Fitting an antibody Fv to a DUF3303 protein

The binder covers a patch of strands, adjoining loops and one side of a helix on the DUF3303 domain-containing protein of a Flavobacteriaceae bacterium. Every structure and binding outcome here is computed, and none is measured.

Target: MESVKMIWDFYGPNAEAIAKHHEKHVGEFAISECLETVTTGTSKIVDGHYMAFMIVPNEQVMHLREILKPHRGQRYFPEN

Starting Fv: VH: EVQLVESGGGLVQPGGSLRLSCAASGFTVSDYEMHWVRQAPGQGLEWVAYIFTLFDYSSYADSVKGRFTISADTSKNTAYLQMNSLRAEDTAVYYCARLDVYRGSGTYPGAMAYWGQGTLVTVSS VL: DIQMTQSPSSLSASVGDRVTITCRASQSISSLVAWYQQKPGKAPKLLIYSNSNLQSGVPSRFSGSRSGTDFTLTISSLQPEDFATYYCQQEGGGGYGYTFGQGTKVEIK

The two are predicted to dock like this:
């Protein structure tokens, strides 16, 4: 399945907490909208920079981008 | 084999327009961020613009915003840079580059692992 | 856009020398840096991505590190083929550009 990782970047001493809160928020949105093929999470980039993300199928990208307003997106390639 | 071939460079007068092409092979253009990077004679590298077609997103350096437009044609597997209102400071070799995305949980922006050999744009009266 | 300031602008070195090039980001939100090598008339070649990861096919004498907004490329023992110009680049995202440093020319002494 071709997918895009929608990303929100958070910076500063509270970046981890904010990213985890945002991940929970978008995860709850996905459940309420019955989005069965999305995956959410967070990642530490470096100290003081965390991201929250949602991996979505290509066909859902434009719709979800308009609603959730991610900061950026990347093509997602699952690890083999 | 991944290849990027730029074309469309040439001599143009200030205020003129030029369209650069980046023909890609060995991968699908829409799967990656496609970037333009330029280098004026004897100068360093300057990032210009990128497009990520699947996300319908493009971004530009402040120095070219409003004058340059990046686009892609998936049917021709080619990215384009439309340059309008050209100035002498736009004189440079223009490189096309593909941003690699590292697999698995490594979803950082990545780095430009593949480059073309460049096409020269000269803006002179 | 975030500015990336490289130092030094040029250096002279001998084969076998340890060479260190530093790149400083203008803002703390620049978190990830790539390093490139460029020889005259050639396109840049990726050496290091995401601060410290060695690109495939790049010799292990190249390494990278980060401390705050300072990013460093190190060549542990300079070889004849390493005389070139080196650039750092902010790995963008979040609406920030992919800004390059101004370059560091490494010349034969």

The prefixes H: and L: mark the binder's heavy and light chains; unprefixed residues are the target's. Numbering is sequential along each chain. The baseline is the best design so far.

Problem 1. Are H:L54R and L:S30Y together deleterious to predicted binding?

Solution. No, they are advantageous, and both enter the baseline. H:R54 keeps the leucine's packing against V4, N58 and R75, adding a salt bridge to E2 and a hydrogen bond to N58, though it lies near the like-charged R75. L:Y30 grazes V46, where serine had no steady partner. Either substitution could be responsible.

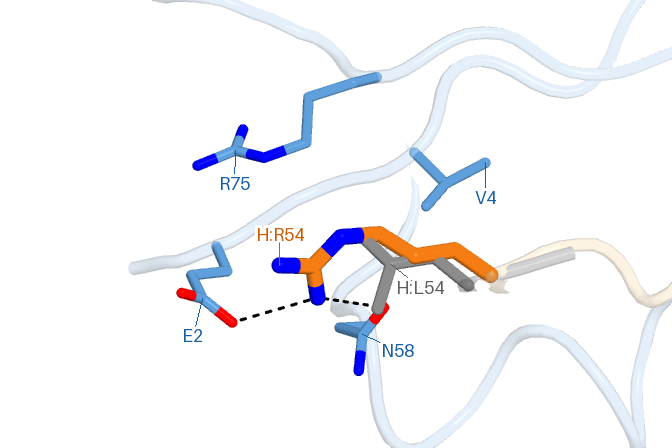
H:L54R beside E2, V4, N58 and R75, with the old side chain gray, the new one orange and target residues blue. Dashes in these pictures mark polar contacts in a single prediction; the discussion ignores those that don't recur across predictions.

Problem 2. Gain, loss or no change from H:F52I, H:Y108Q and L:L32F?

Solution. A large predicted loss, with no reliable pose. In the baseline, H:F52 lies against V4, G73, Q74 and R75, H:Y108 brushes I45 and Q74, and L:L32 rests on I45 and V46. Losing the broad face of H:F52 is a plausible cause, but is not isolated.

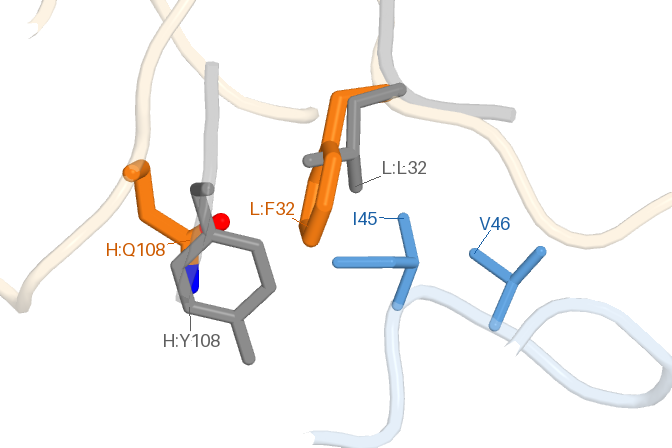
H:Y108Q and L:L32F overlaid on the baseline pose, near I45 and V46.

Problem 3. Is the H:D31F, H:Y32I variant a tighter or looser binder than the baseline?

Solution. Far looser, the prediction says, and its placement is uncertain. H:D31 forms a salt bridge with R75, and both original residues touch F77. Phenylalanine cannot supply that charge, and its bulk may fit poorly.

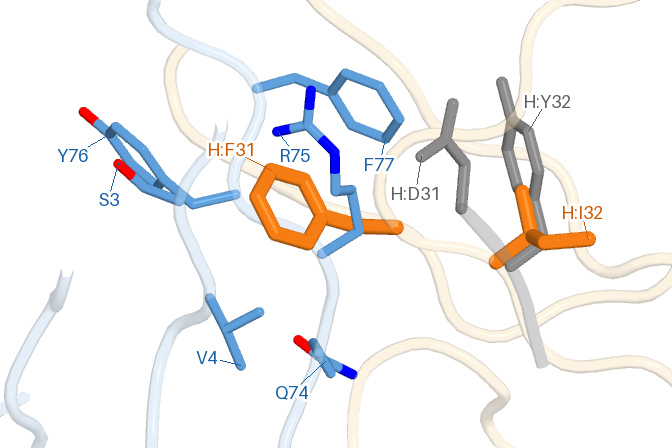
H:D31F and H:Y32I overlaid near V4, R75 and F77.

Problem 4. Evaluate the effect of H:S105V and H:P109W on affinity.

Solution. Predicted affinity decreases sharply, and no dependable complex emerges. The H:S105 backbone hydrogen-bonds to K5, while H:P109 skims Q74. Adding a branched side chain and replacing a rigid proline may reshape CDR-H3, the third heavy-chain binding loop.

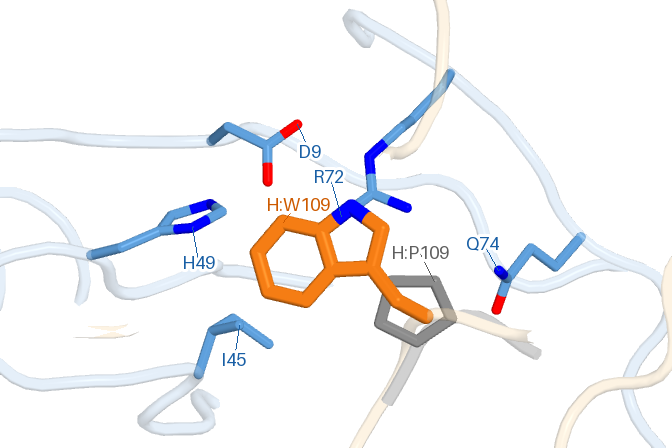
H:P109W overlaid among D9, I45, H49, R72 and Q74.

Problem 5. Comment on whether H:F52W, H:R54S and H:G104L favor or disfavor binding.

Solution. They strongly disfavor modelled binding, leaving the pose unresolved. Tryptophan enlarges the ring lying on G73, and serine gives up the salt bridge to E2. The H:G104 backbone hydrogen-bonds to F77 and E79, perhaps in a shape that leucine adopts less readily. These effects cannot be separated.

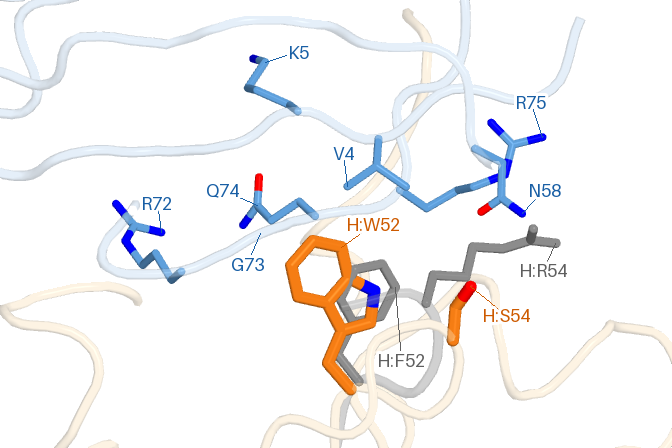
H:R54S and H:F52W overlaid near V4, N58, G73 and R75.

Problem 6. Is the L:S31A, L:L32Y variant predicted to improve on the baseline?

Solution. No, it is a step backward. L:S31 grazed V46 and L:L32 sat against I45 and V46; neither replacement holds a contact. The pose shifts: H:Y57 meets R72 and contacts around R75 rearrange, while H:D56 leaves M62. Tyrosine may be too large for this aliphatic patch.

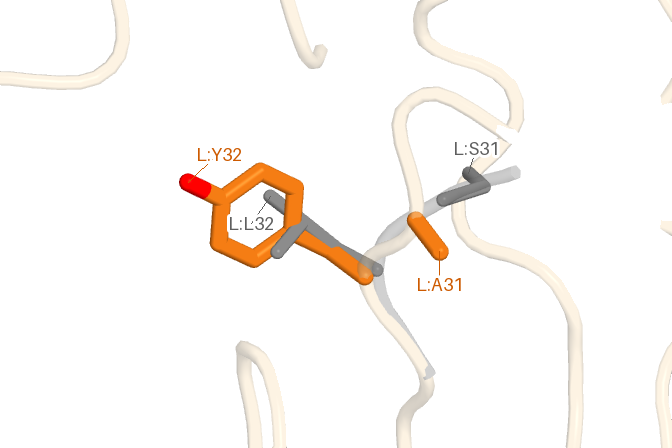
L:L32Y and L:S31A, with the old binder laid onto the new pose and no target residue near enough to draw.

Problem 7. Are H:R103Y and L:G94K deleterious to binding?

Solution. Yes, severely so in the prediction, which finds no trustworthy pose. H:R103 only skims F77, P78 and E79, while the L:G94 backbone hydrogen-bonds to D9. Lysine looks complementary to D9, but the loop may need glycine's flexibility.

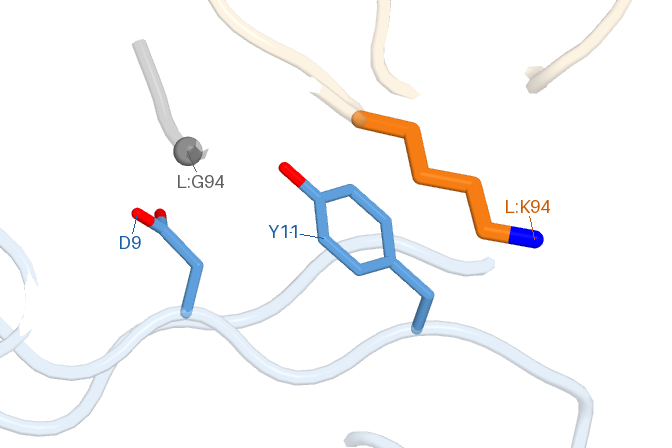
L:G94K overlaid beside D9 and Y11.

Problem 8. Gain, loss or no change from H:Y32T and H:R54A?

Solution. Essentially no predicted change, so the baseline stands. H:T32 loses F77, H:A54 loses the bonds to E2 and N58, and the H:D31 salt bridge also goes. New contacts may compensate: H:S30 and H:Y108 hydrogen-bond with R75, and H:T107 meets M51. Neither original side chain appears indispensable.

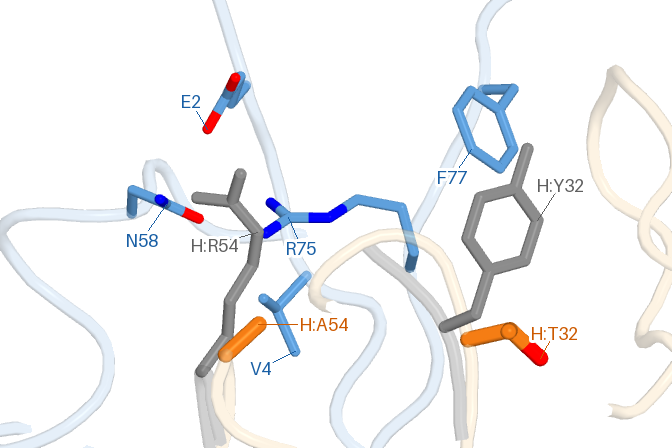
H:R54A and H:Y32T with E2, V4, N58, R75 and F77.

Problem 9. Does the H:D56H, H:G104F variant bind more tightly or more loosely than the baseline?

Solution. It is computed to bind much more loosely, without a settled pose. H:D56 leans on M62 and hydrogen-bonds to R65 through its backbone. Histidine may disturb that, or replacing H:G104 may break the backbone pairing with F77.

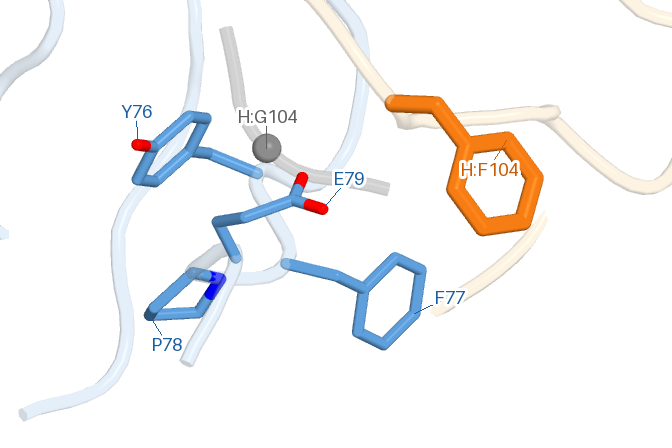
H:G104F overlaid beside Y76, F77, P78 and E79.

Problem 10. Evaluate how H:D56A, H:G104N and H:G106L affect affinity.

Solution. Expected affinity decreases greatly, and the binder cannot be placed with confidence. Alanine trims the side chain touching M62, and both glycines make backbone hydrogen bonds, H:G106 to K5. Three different replacements of H:G104 now accompany large losses, which implicates it, although it never changes alone.

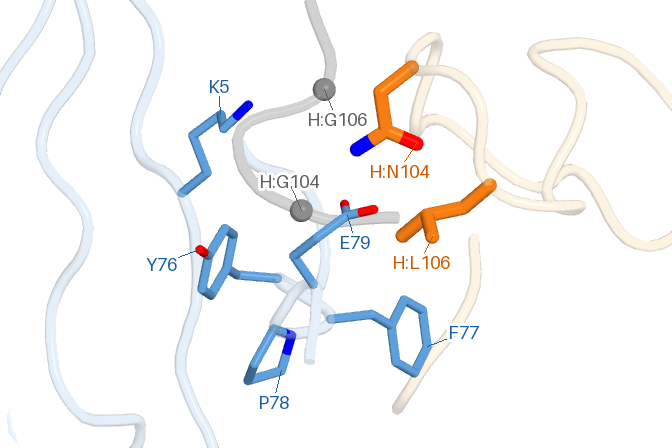
H:G104N and H:G106L overlaid near K5, F77 and E79.

Problem 11. Do H:F55Y, H:D56Y and L:S31D favor or disfavor binding?

Solution. They heavily disfavor predicted binding, and no credible pose remains. H:F55 nestles among M6, V61, R65, P70, R72 and G73, where burying an extra hydroxyl could be costly. H:Y56 might also crowd M62, and L:D31 brings charge near the nonpolar V46.

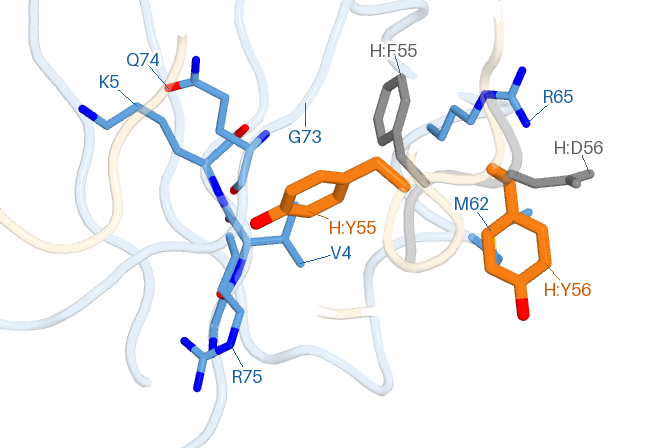
H:F55Y and H:D56Y overlaid near V4, M62, R65 and G73.

Problem 12. Is the H:D31E, H:Y32W, H:F52S variant a predicted improvement?

Solution. No, it is a long step backward, with an unreliable pose. Glutamate keeps the charge facing R75 but lengthens its reach, and tryptophan adds bulk by F77. Serine removes the H:F52 ring from the strands, probably the most drastic change.

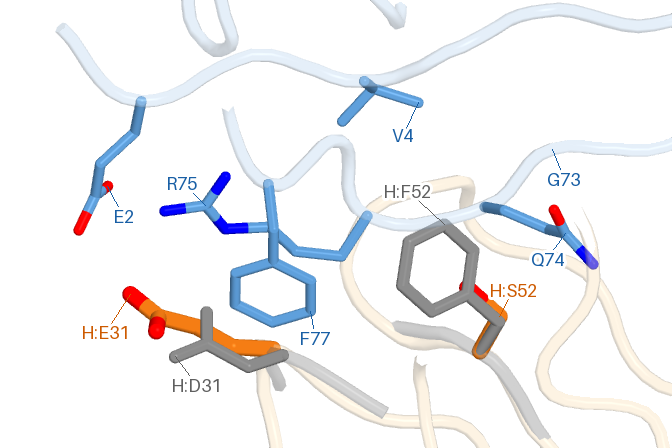
H:D31E and H:F52S overlaid near E2, V4, G73, R75 and F77.

Problem 13. Are H:Y32Q and L:Y96K deleterious to binding?

Solution. Yes, they are predicted to be highly deleterious, leaving the complex ill defined. The contacts do not explain this: H:Y32 touches F77 but was replaced without cost in variant 8, and L:Y96 has no steady target partner.

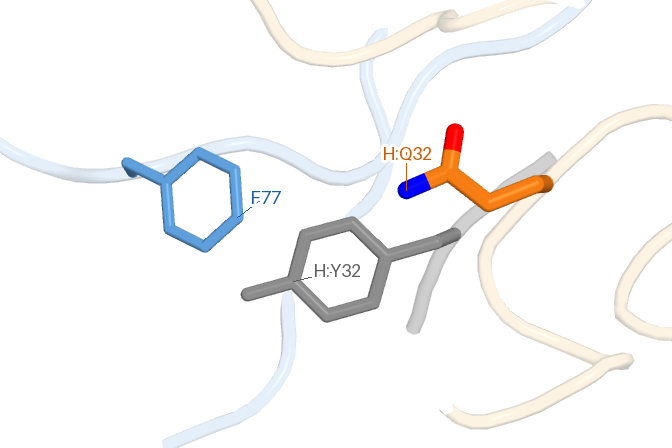
H:Y32Q beside F77.

Problem 14. Gain, loss or no change from H:R54Y and L:Y30S?

Solution. A large computed loss, with no convincing pose. L:Y30S merely restores the starting serine and gives up a light touch on V46, so suspicion falls on H:Y54. The site by V4, N58 and R75 accepts leucine, arginine and alanine, but may lack room for a rigid ring.

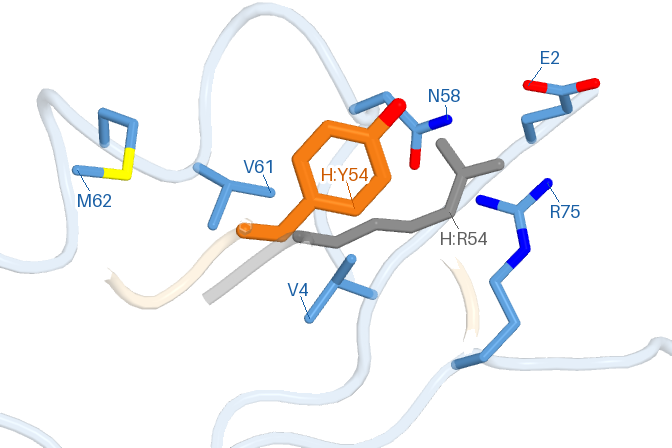
H:R54Y among E2, V4, N58, V61, M62 and R75.

Problem 15. Is the H:V101Y, H:G106S, L:S31L variant a tighter or looser binder than the baseline?

Solution. Tighter, by prediction, and all three substitutions are carried forward. H:Y101 keeps valine's contact with Q74 but loses F77. H:S106 trades the backbone bond to K5 for glancing contact with K44 and I45, and L:L31 loses serine's touch on V46. These contacts do not account for the gain.

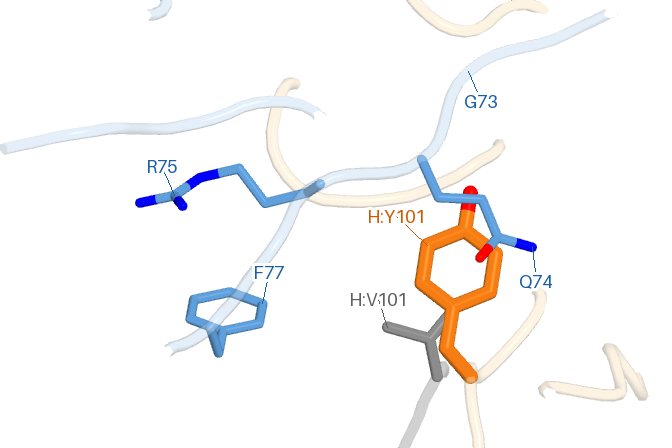
H:V101Y with G73, Q74, R75 and F77.

Problem 16. Evaluate the effect of H:A111G and L:Y96R on affinity.

Solution. Predicted affinity increases, and both substitutions are kept. L:Y96 rests on Y11 in the current baseline, and arginine preserves that contact, possibly as a cation against an aromatic ring. Neither H:A111 nor H:G111 steadily touches the target, but H:Y108 gains a hydrogen bond to the K44 backbone, so glycine may let CDR-H3 settle differently.

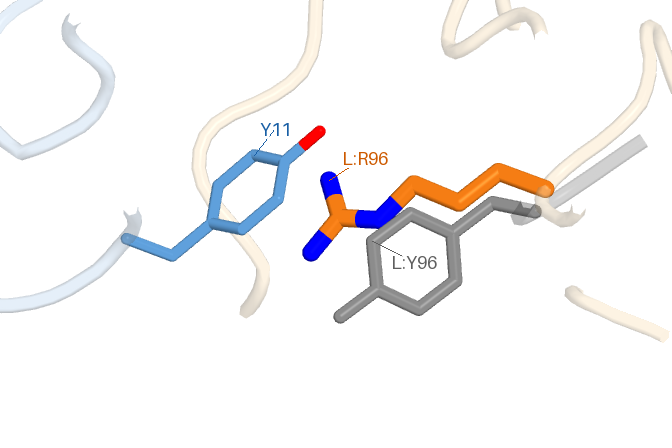
L:Y96R beside Y11.

Variant 16 is the best overall, with a confidently modelled interface and far better predicted binding than the start. It carries H:L54R, H:V101Y, H:G106S, H:A111G, L:S30Y, L:S31L and L:Y96R.

Final Fv: VH: EVQLVESGGGLVQPGGSLRLSCAASGFTVSDYEMHWVRQAPGQGLEWVAYIFTRFDYSSYADSVKGRFTISADTSKNTAYLQMNSLRAEDTAVYYCARLDYYRGSSTYPGGMAYWGQGTLVTVSS VL: DIQMTQSPSSLSASVGDRVTITCRASQSIYLLVAWYQQKPGKAPKLLIYSNSNLQSGVPSRFSGSRSGTDFTLTISSLQPEDFATYYCQQEGGGGRGYTFGQGTKVEIK

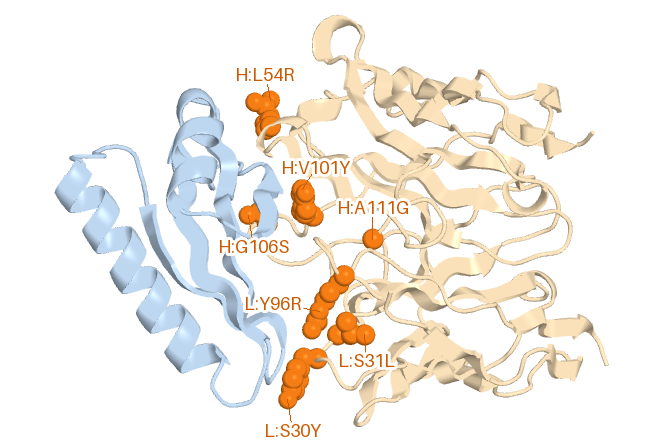
The final complex, with the target pale blue, the binder pale orange and side chains that differ from the start as orange spheres.

The predictions favor a core of two phenylalanines: H:F52 on V4 and the G73 to R75 strand, and H:F55 between the strands and the helix at R65. Around them, H:D31 pairs with R75, H:D56 touches M62 and H:R54 reaches E2 and N58, though alanine is tolerated there alongside H:Y32T. In CDR-H3, they favor glycine at H:104 and side chains that combine packing with hydrogen bonding nearby: H:Y101 and the backbone of the small H:S106 meet Q74, H:T107 meets K5, and H:Y108 meets K44 and I45. The light chain supplies aliphatic L:L32 for I45 and V46, with L:Y30 and L:R96 against Y11.

The predictions argue against replacing either core phenylalanine, placing aromatic rings at H:54 or L:32, and adding side chains at H:G104 or L:G94. Because every variant combines substitutions, each of these preferences remains an inference.